Interviewer: What is the target?

Designer: A putative transcriptional regulator, possibly just one domain of it. The site is mostly helical, with neighbouring strands and loops.

Interviewer: The target sequence is: MRRLGDLEAEIMDRLWTWDRPATVREIVDDLNRTRPLAYTTVMTVADILHRKGLLRREKSGRAWSYRPACSREAYSAALMRDVLGESPNPTGALAHLVEQLTPEELAALRTAIDSVDTTDRDPRRPGADPR

The starting design, an 88-residue minibinder, is: SPESEERLVRRAIEEARRDRSRLRVVDGIITIEARDPETGRPVTLVFYPDDDDGFVKVAVIYTDDEDPDEPEPEYVLMPLEEYRALLQ

How do they meet?

Designer: The binder's strands lie against the target's Thr40, Thr44 and Ile48, while a binder loop reaches its Arg25, Tyr39 and Arg62. Nothing here has been made or tested; structures and binding effects are all predictions. Each step mutates the baseline, the best binder so far.

Interviewer: Any binding penalty from isoleucine 29 to leucine, valine 46 to asparagine and tyrosine 48 to alanine?

Designer: Yes, a predicted penalty. These strand residues originally cover the target's Thr44 and Ile48, with Tyr48 hydrogen-bonding to its Asp47. The variant has no reliable pose, perhaps because it loses hydrophobic surface.

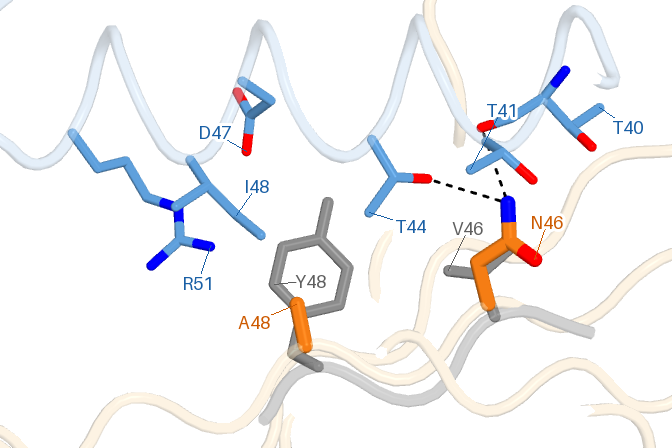
Tyrosine 48 to alanine and valine 46 to asparagine near target Thr44 and Ile48, with old side chains gray, new ones orange and target residues blue. Dashes in these pictures mark polar contacts in a single prediction; only those that persist from model to model count as bonds in the text.

Interviewer: How do arginine 24 to alanine, valine 26 to leucine and isoleucine 29 to asparagine affect recognition?

Designer: Predicted recognition suffers badly. Arg24 has no stable contact to lose, but Val26 rests on the target's Leu7 and Thr41, and Ile29 on its Ile48. No convincing pose emerges to show which mutation matters.

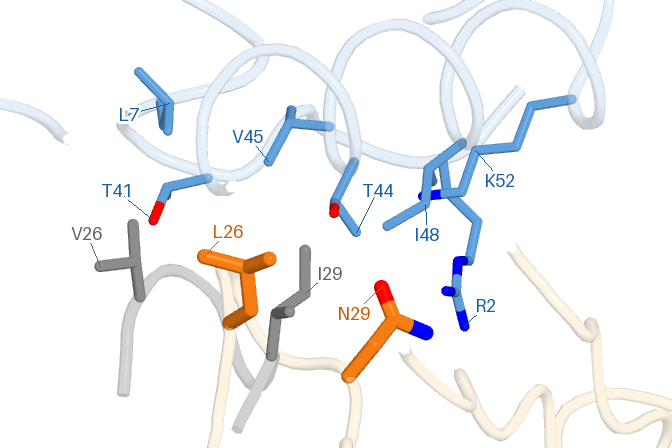
Valine 26 to leucine and isoleucine 29 to asparagine, with target Leu7, Thr41 and Ile48.

Interviewer: Do threonine 31 to aspartate, glutamate 66 to proline, aspartate 69 to glutamate and proline 71 to glutamine give better affinity?

Designer: Yes, far better predicted affinity, so this becomes the baseline. Where threonine grazes the target's Thr41, Asp31 hydrogen-bonds to it. The longer Glu69 keeps the salt bridge to target Arg25 and lies against Tyr39 and Ala63. Gln71 gives up most of proline's packing, and Pro66 makes no lasting contact. The binder also repositions, so credit is hard to assign.

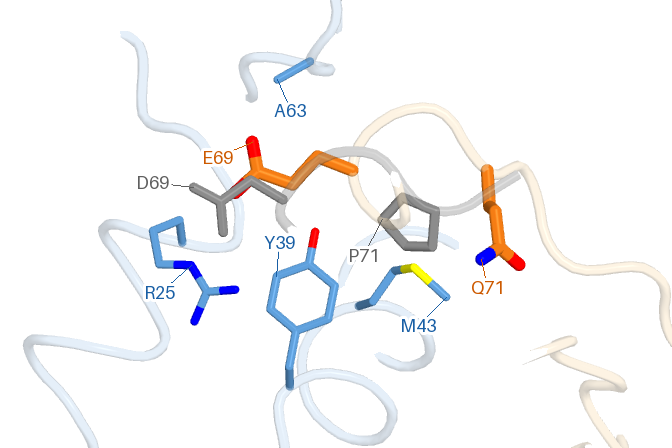
Aspartate 69 to glutamate and proline 71 to glutamine, with target Arg25, Tyr39 and Met43.

Interviewer: With valine 46 to phenylalanine, tyrosine 48 to lysine and glutamate 69 to arginine, is the binder less sticky?

Designer: Yes, much less sticky in the prediction, with no dependable pose. Arginine may be repelled by the target's Arg25, phenylalanine may crowd its Thr40 and Thr44, and lysine lacks the ring covering its Val45 and Ile48.

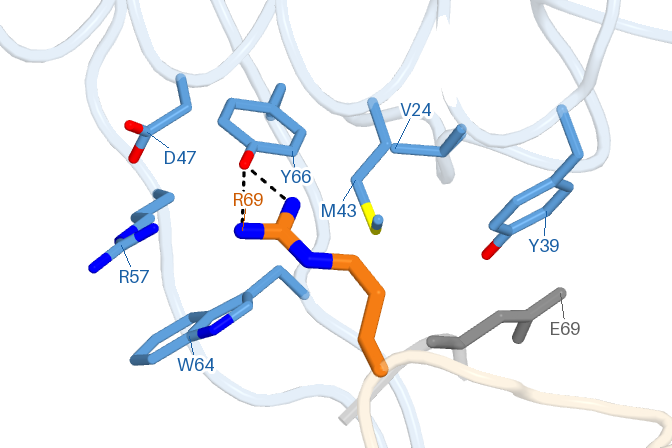
Glutamate 69 to arginine, with target Tyr39, Met43 and Trp64.

Interviewer: Do valine 46 to asparagine, tyrosine 48 to asparagine and proline 68 to leucine make a stronger binder?

Designer: No, a far weaker one is predicted. Asn46 gains a hydrogen bond to the target's Thr44 but leaves its Thr40. Asn48 still meets target Ile48 but loses Glu8 and Val45. Leu68 settles against target Tyr39, apparently too little to compensate.

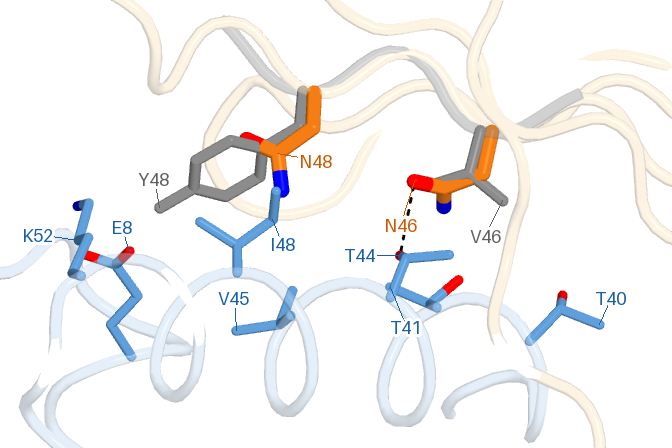
Tyrosine 48 and valine 46 to asparagine, with target Glu8, Thr44 and Ile48.

Interviewer: Does isoleucine 29 to threonine bind less well?

Designer: Yes, less well as modelled. In this baseline, isoleucine sits against the target's Thr41. The smaller, more polar threonine only brushes it, suggesting that this strand position needs hydrophobic bulk.

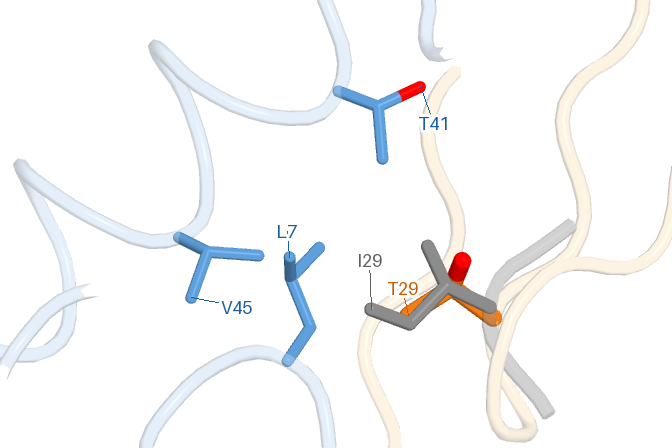
Isoleucine 29 to threonine, with target Leu7, Thr41 and Val45.

Interviewer: Any penalty from isoleucine 30 to valine, aspartate 50 to glutamate, and glutamates 69 and 70 to aspartate?

Designer: Yes, a large predicted penalty. Position 30 stays off the interface, but positions 50, 69 and 70 lose their salt bridges to the target's Lys52, Arg25 and Arg62, respectively. The pose moves too. Charges are unchanged, so geometry probably matters.

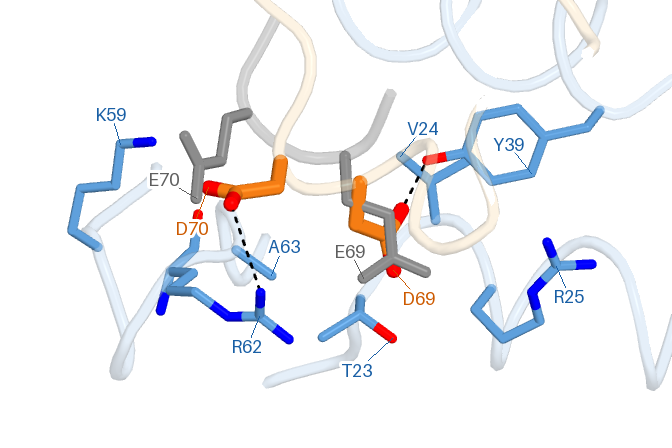
Glutamates 69 and 70 to aspartate, with target Arg25, Tyr39 and Arg62.

Interviewer: What does proline 68 to isoleucine do for recognition?

Designer: Predicted recognition improves, and we keep it. Proline skims the target's Tyr39 and Met43, whereas isoleucine nestles against both, plausibly burying more hydrophobic surface. The target's Lys52 also trades its salt bridge with binder Asp50 for a hydrogen bond with Tyr48.

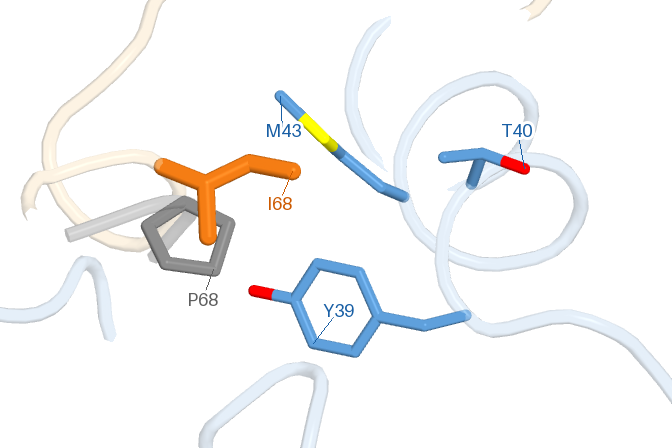
Proline 68 to isoleucine, with target Tyr39, Thr40 and Met43.

Interviewer: Does valine 26 to threonine give better affinity?

Designer: No, about equal computed affinity, so the baseline stands. The two side chains are similarly shaped, and both lean on the target's Leu37.

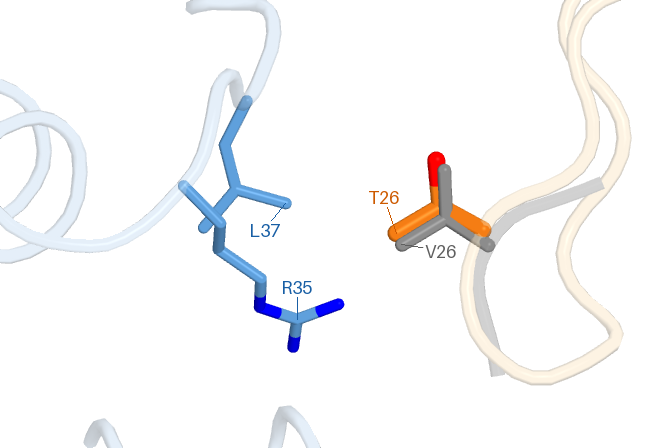
Valine 26 to threonine, with target Arg35 and Leu37.

Interviewer: Is it less sticky with tyrosine 48 to methionine, glutamate 69 to tryptophan, proline 73 to arginine and tyrosine 75 to glutamine?

Designer: Yes, it's predicted to be far less sticky, and the pose is uncertain. The original residues hydrogen-bond to the target's Glu8, Asp47 and Lys52, pair with its Arg25, and cover its Met43 and Ile48. Any of these could matter.

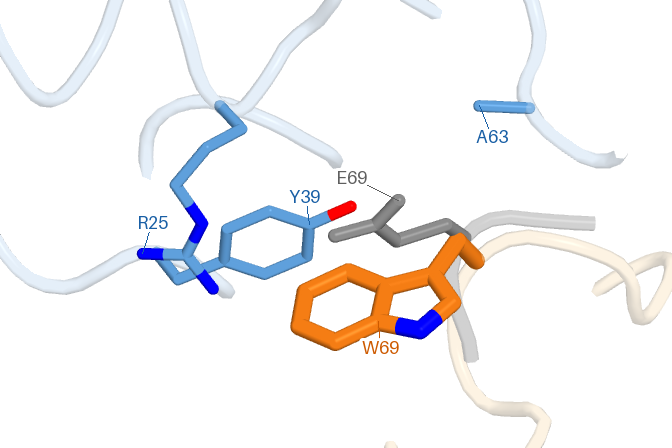
Glutamate 69 to tryptophan, overlaid on the baseline pose, with target Arg25, Tyr39 and Ala63.

Interviewer: Do proline 66 to threonine, aspartate 67 to serine, isoleucine 68 to arginine and glutamate 69 to arginine strengthen binding?

Designer: No, modelled binding weakens. All four loop positions disengage, losing salt bridges to the target's Arg25 and Arg62 and packing against its Tyr39 and Met43. Added positive charge probably suits this basic region poorly.

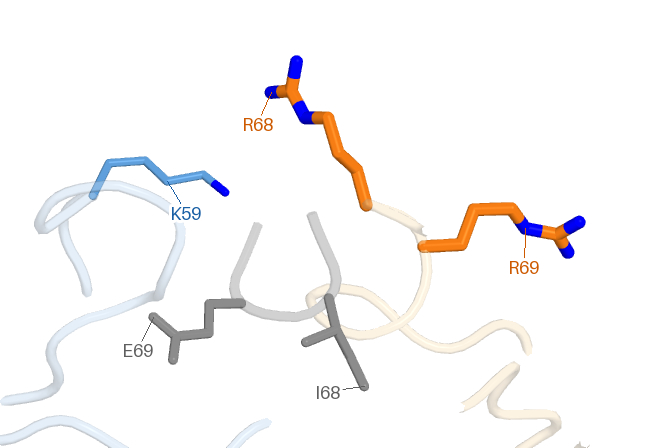
Glutamate 69 and isoleucine 68 to arginine, with target Lys59 and the old binder overlaid on the new pose.

Interviewer: Does it bind less well with valine 26 to aspartate, aspartate 50 to proline, aspartate 52 to glycine and glutamine 71 to proline?

Designer: Yes, far less well by prediction. Position 26 leaves the target's Leu37 for Thr41, while the other three have only faint contacts to begin with. The binder shifts, costing Tyr48 its hydrogen bond to target Glu8 and bringing Lys57 near the like-charged target Arg51.

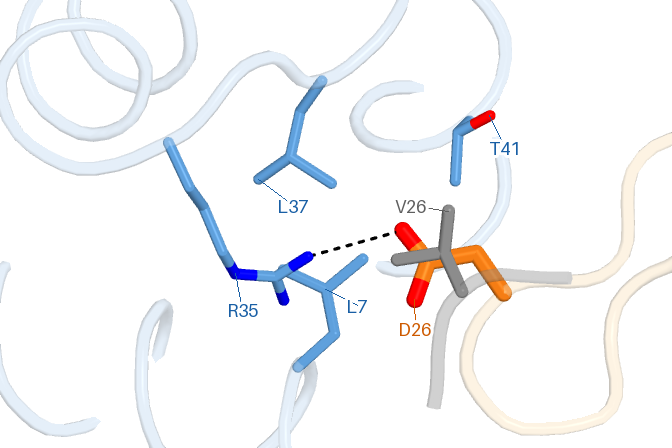
Valine 26 to aspartate, with target Leu7, Leu37 and Thr41.

Interviewer: Any penalty from valine 26 to threonine, threonine 44 to alanine and lysine 57 to leucine?

Designer: None; it's a predicted bonus, and all three carry forward. Thr26 now reaches the target's Leu7 as well as Leu37, Ala44 stays against its Thr40, and Leu57 drops a faint contact with its Ile48. Binder Asp31 gains hydrogen bonds to target Thr40 and the Thr41 backbone. Thr26 alone is neutral, so the other mutations probably contribute.

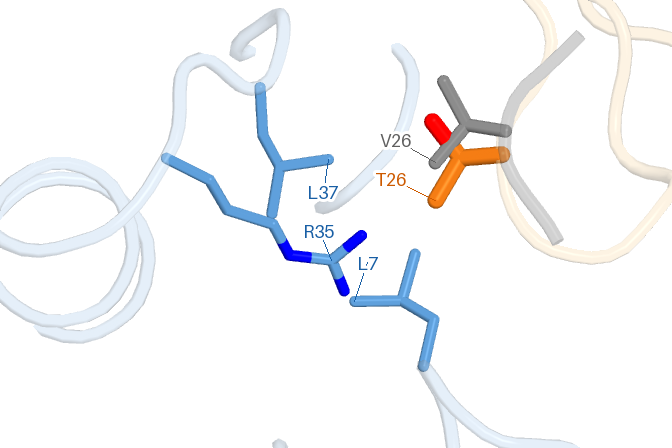
Valine 26 to threonine, with target Leu7, Arg35 and Leu37.

Interviewer: How does alanine 59 to valine affect recognition?

Designer: Predicted recognition suffers. Both side chains touch the target's Thr44, but binder Glu72 loses its packing against target Arg57 and Trp64. Extra bulk on this strand may nudge the loop away.

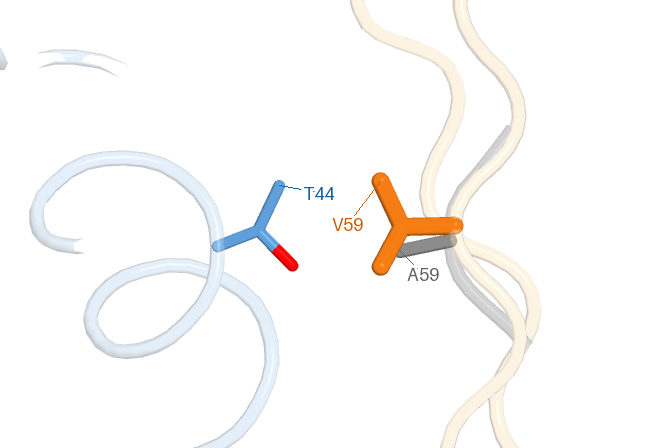
Alanine 59 to valine, with target Thr44.

Interviewer: Do isoleucine 30 to valine, aspartate 50 to leucine and glutamate 70 to aspartate give better affinity?

Designer: No, about equal predicted affinity, so none is kept. Positions 30 and 50 have no stable contacts before or after. Asp70 retains a salt bridge to the target's Lys59 but loses its Arg62 and Trp64.

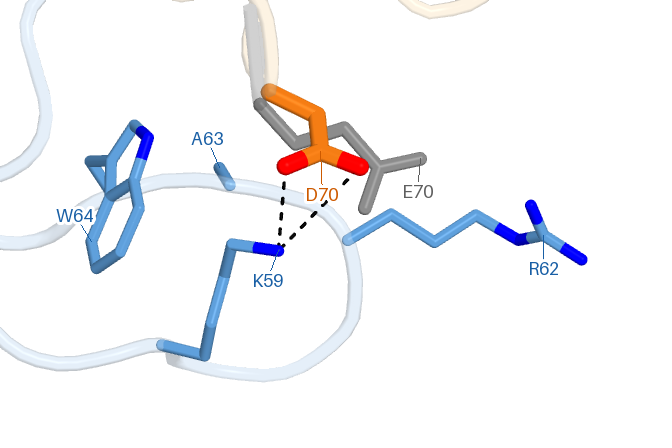
Glutamate 70 to aspartate, with target Lys59, Arg62 and Trp64.

Interviewer: With glutamate 70 to aspartate alone, is it less sticky?

Designer: No, about equally sticky as modelled, and the baseline stays. Again the bridge to the target's Lys59 survives and the one to its Arg62 goes, suggesting that one suffices here.

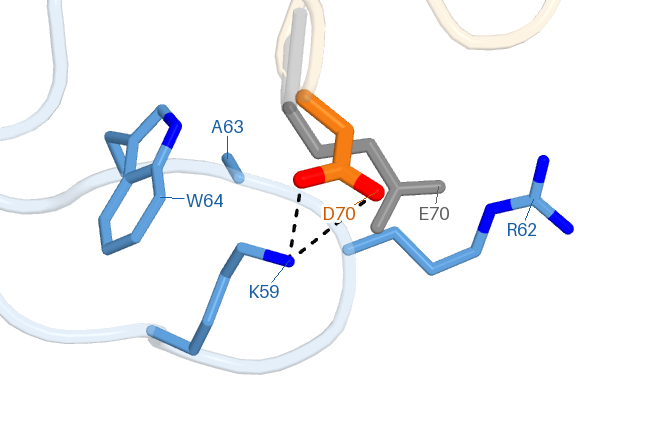
Glutamate 70 to aspartate alone, with target Lys59, Arg62 and Trp64.

Interviewer: Which design comes out best?

Designer: The baseline that introduces Thr26, Ala44 and Leu57. Its modelled interface is confident, and its predicted binding is far better than at the start.

Its sequence is: SPESEERLVRRAIEEARRDRSRLRVTDGIIDIEARDPETGRPVALVFYPDDDDGFVLVAVIYTDDPDIEEQEPEYVLMPLEEYRALLQ

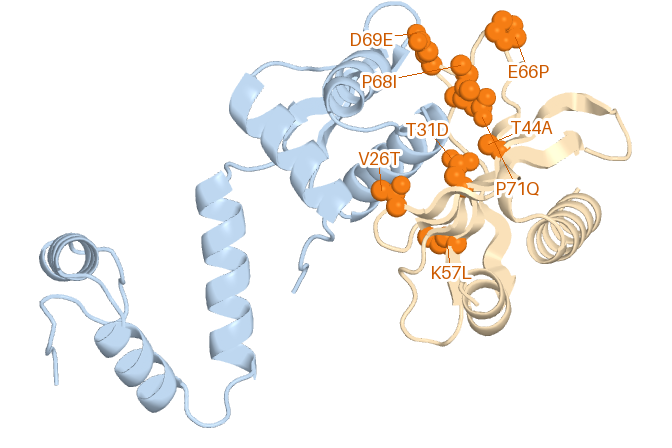
The final complex, with target pale blue, binder pale orange and side chains that differ from the start as orange spheres.

Interviewer: What does this target want from a binder?

Designer: The predictions favor closely fitting strands: Val46 and a small Ala59 over the target's Thr44, Asp31 hydrogen-bonding to its Thr40 and Thr41, and Tyr48 and Tyr75 covering its Ile48 while bonding to nearby charged residues. In the loop, they favor hydrophobic Ile68 against the target's Tyr39 and Met43, Glu69 reaching its Arg25, and either acid at position 70 for its Lys59.

Single mutations argue against threonine at binder position 29 and valine at 59, while 26 accepts valine or threonine. Combined mutations suggest, less firmly, avoiding positive charge in the acidic loop and leaving Val46 and Tyr48 in place.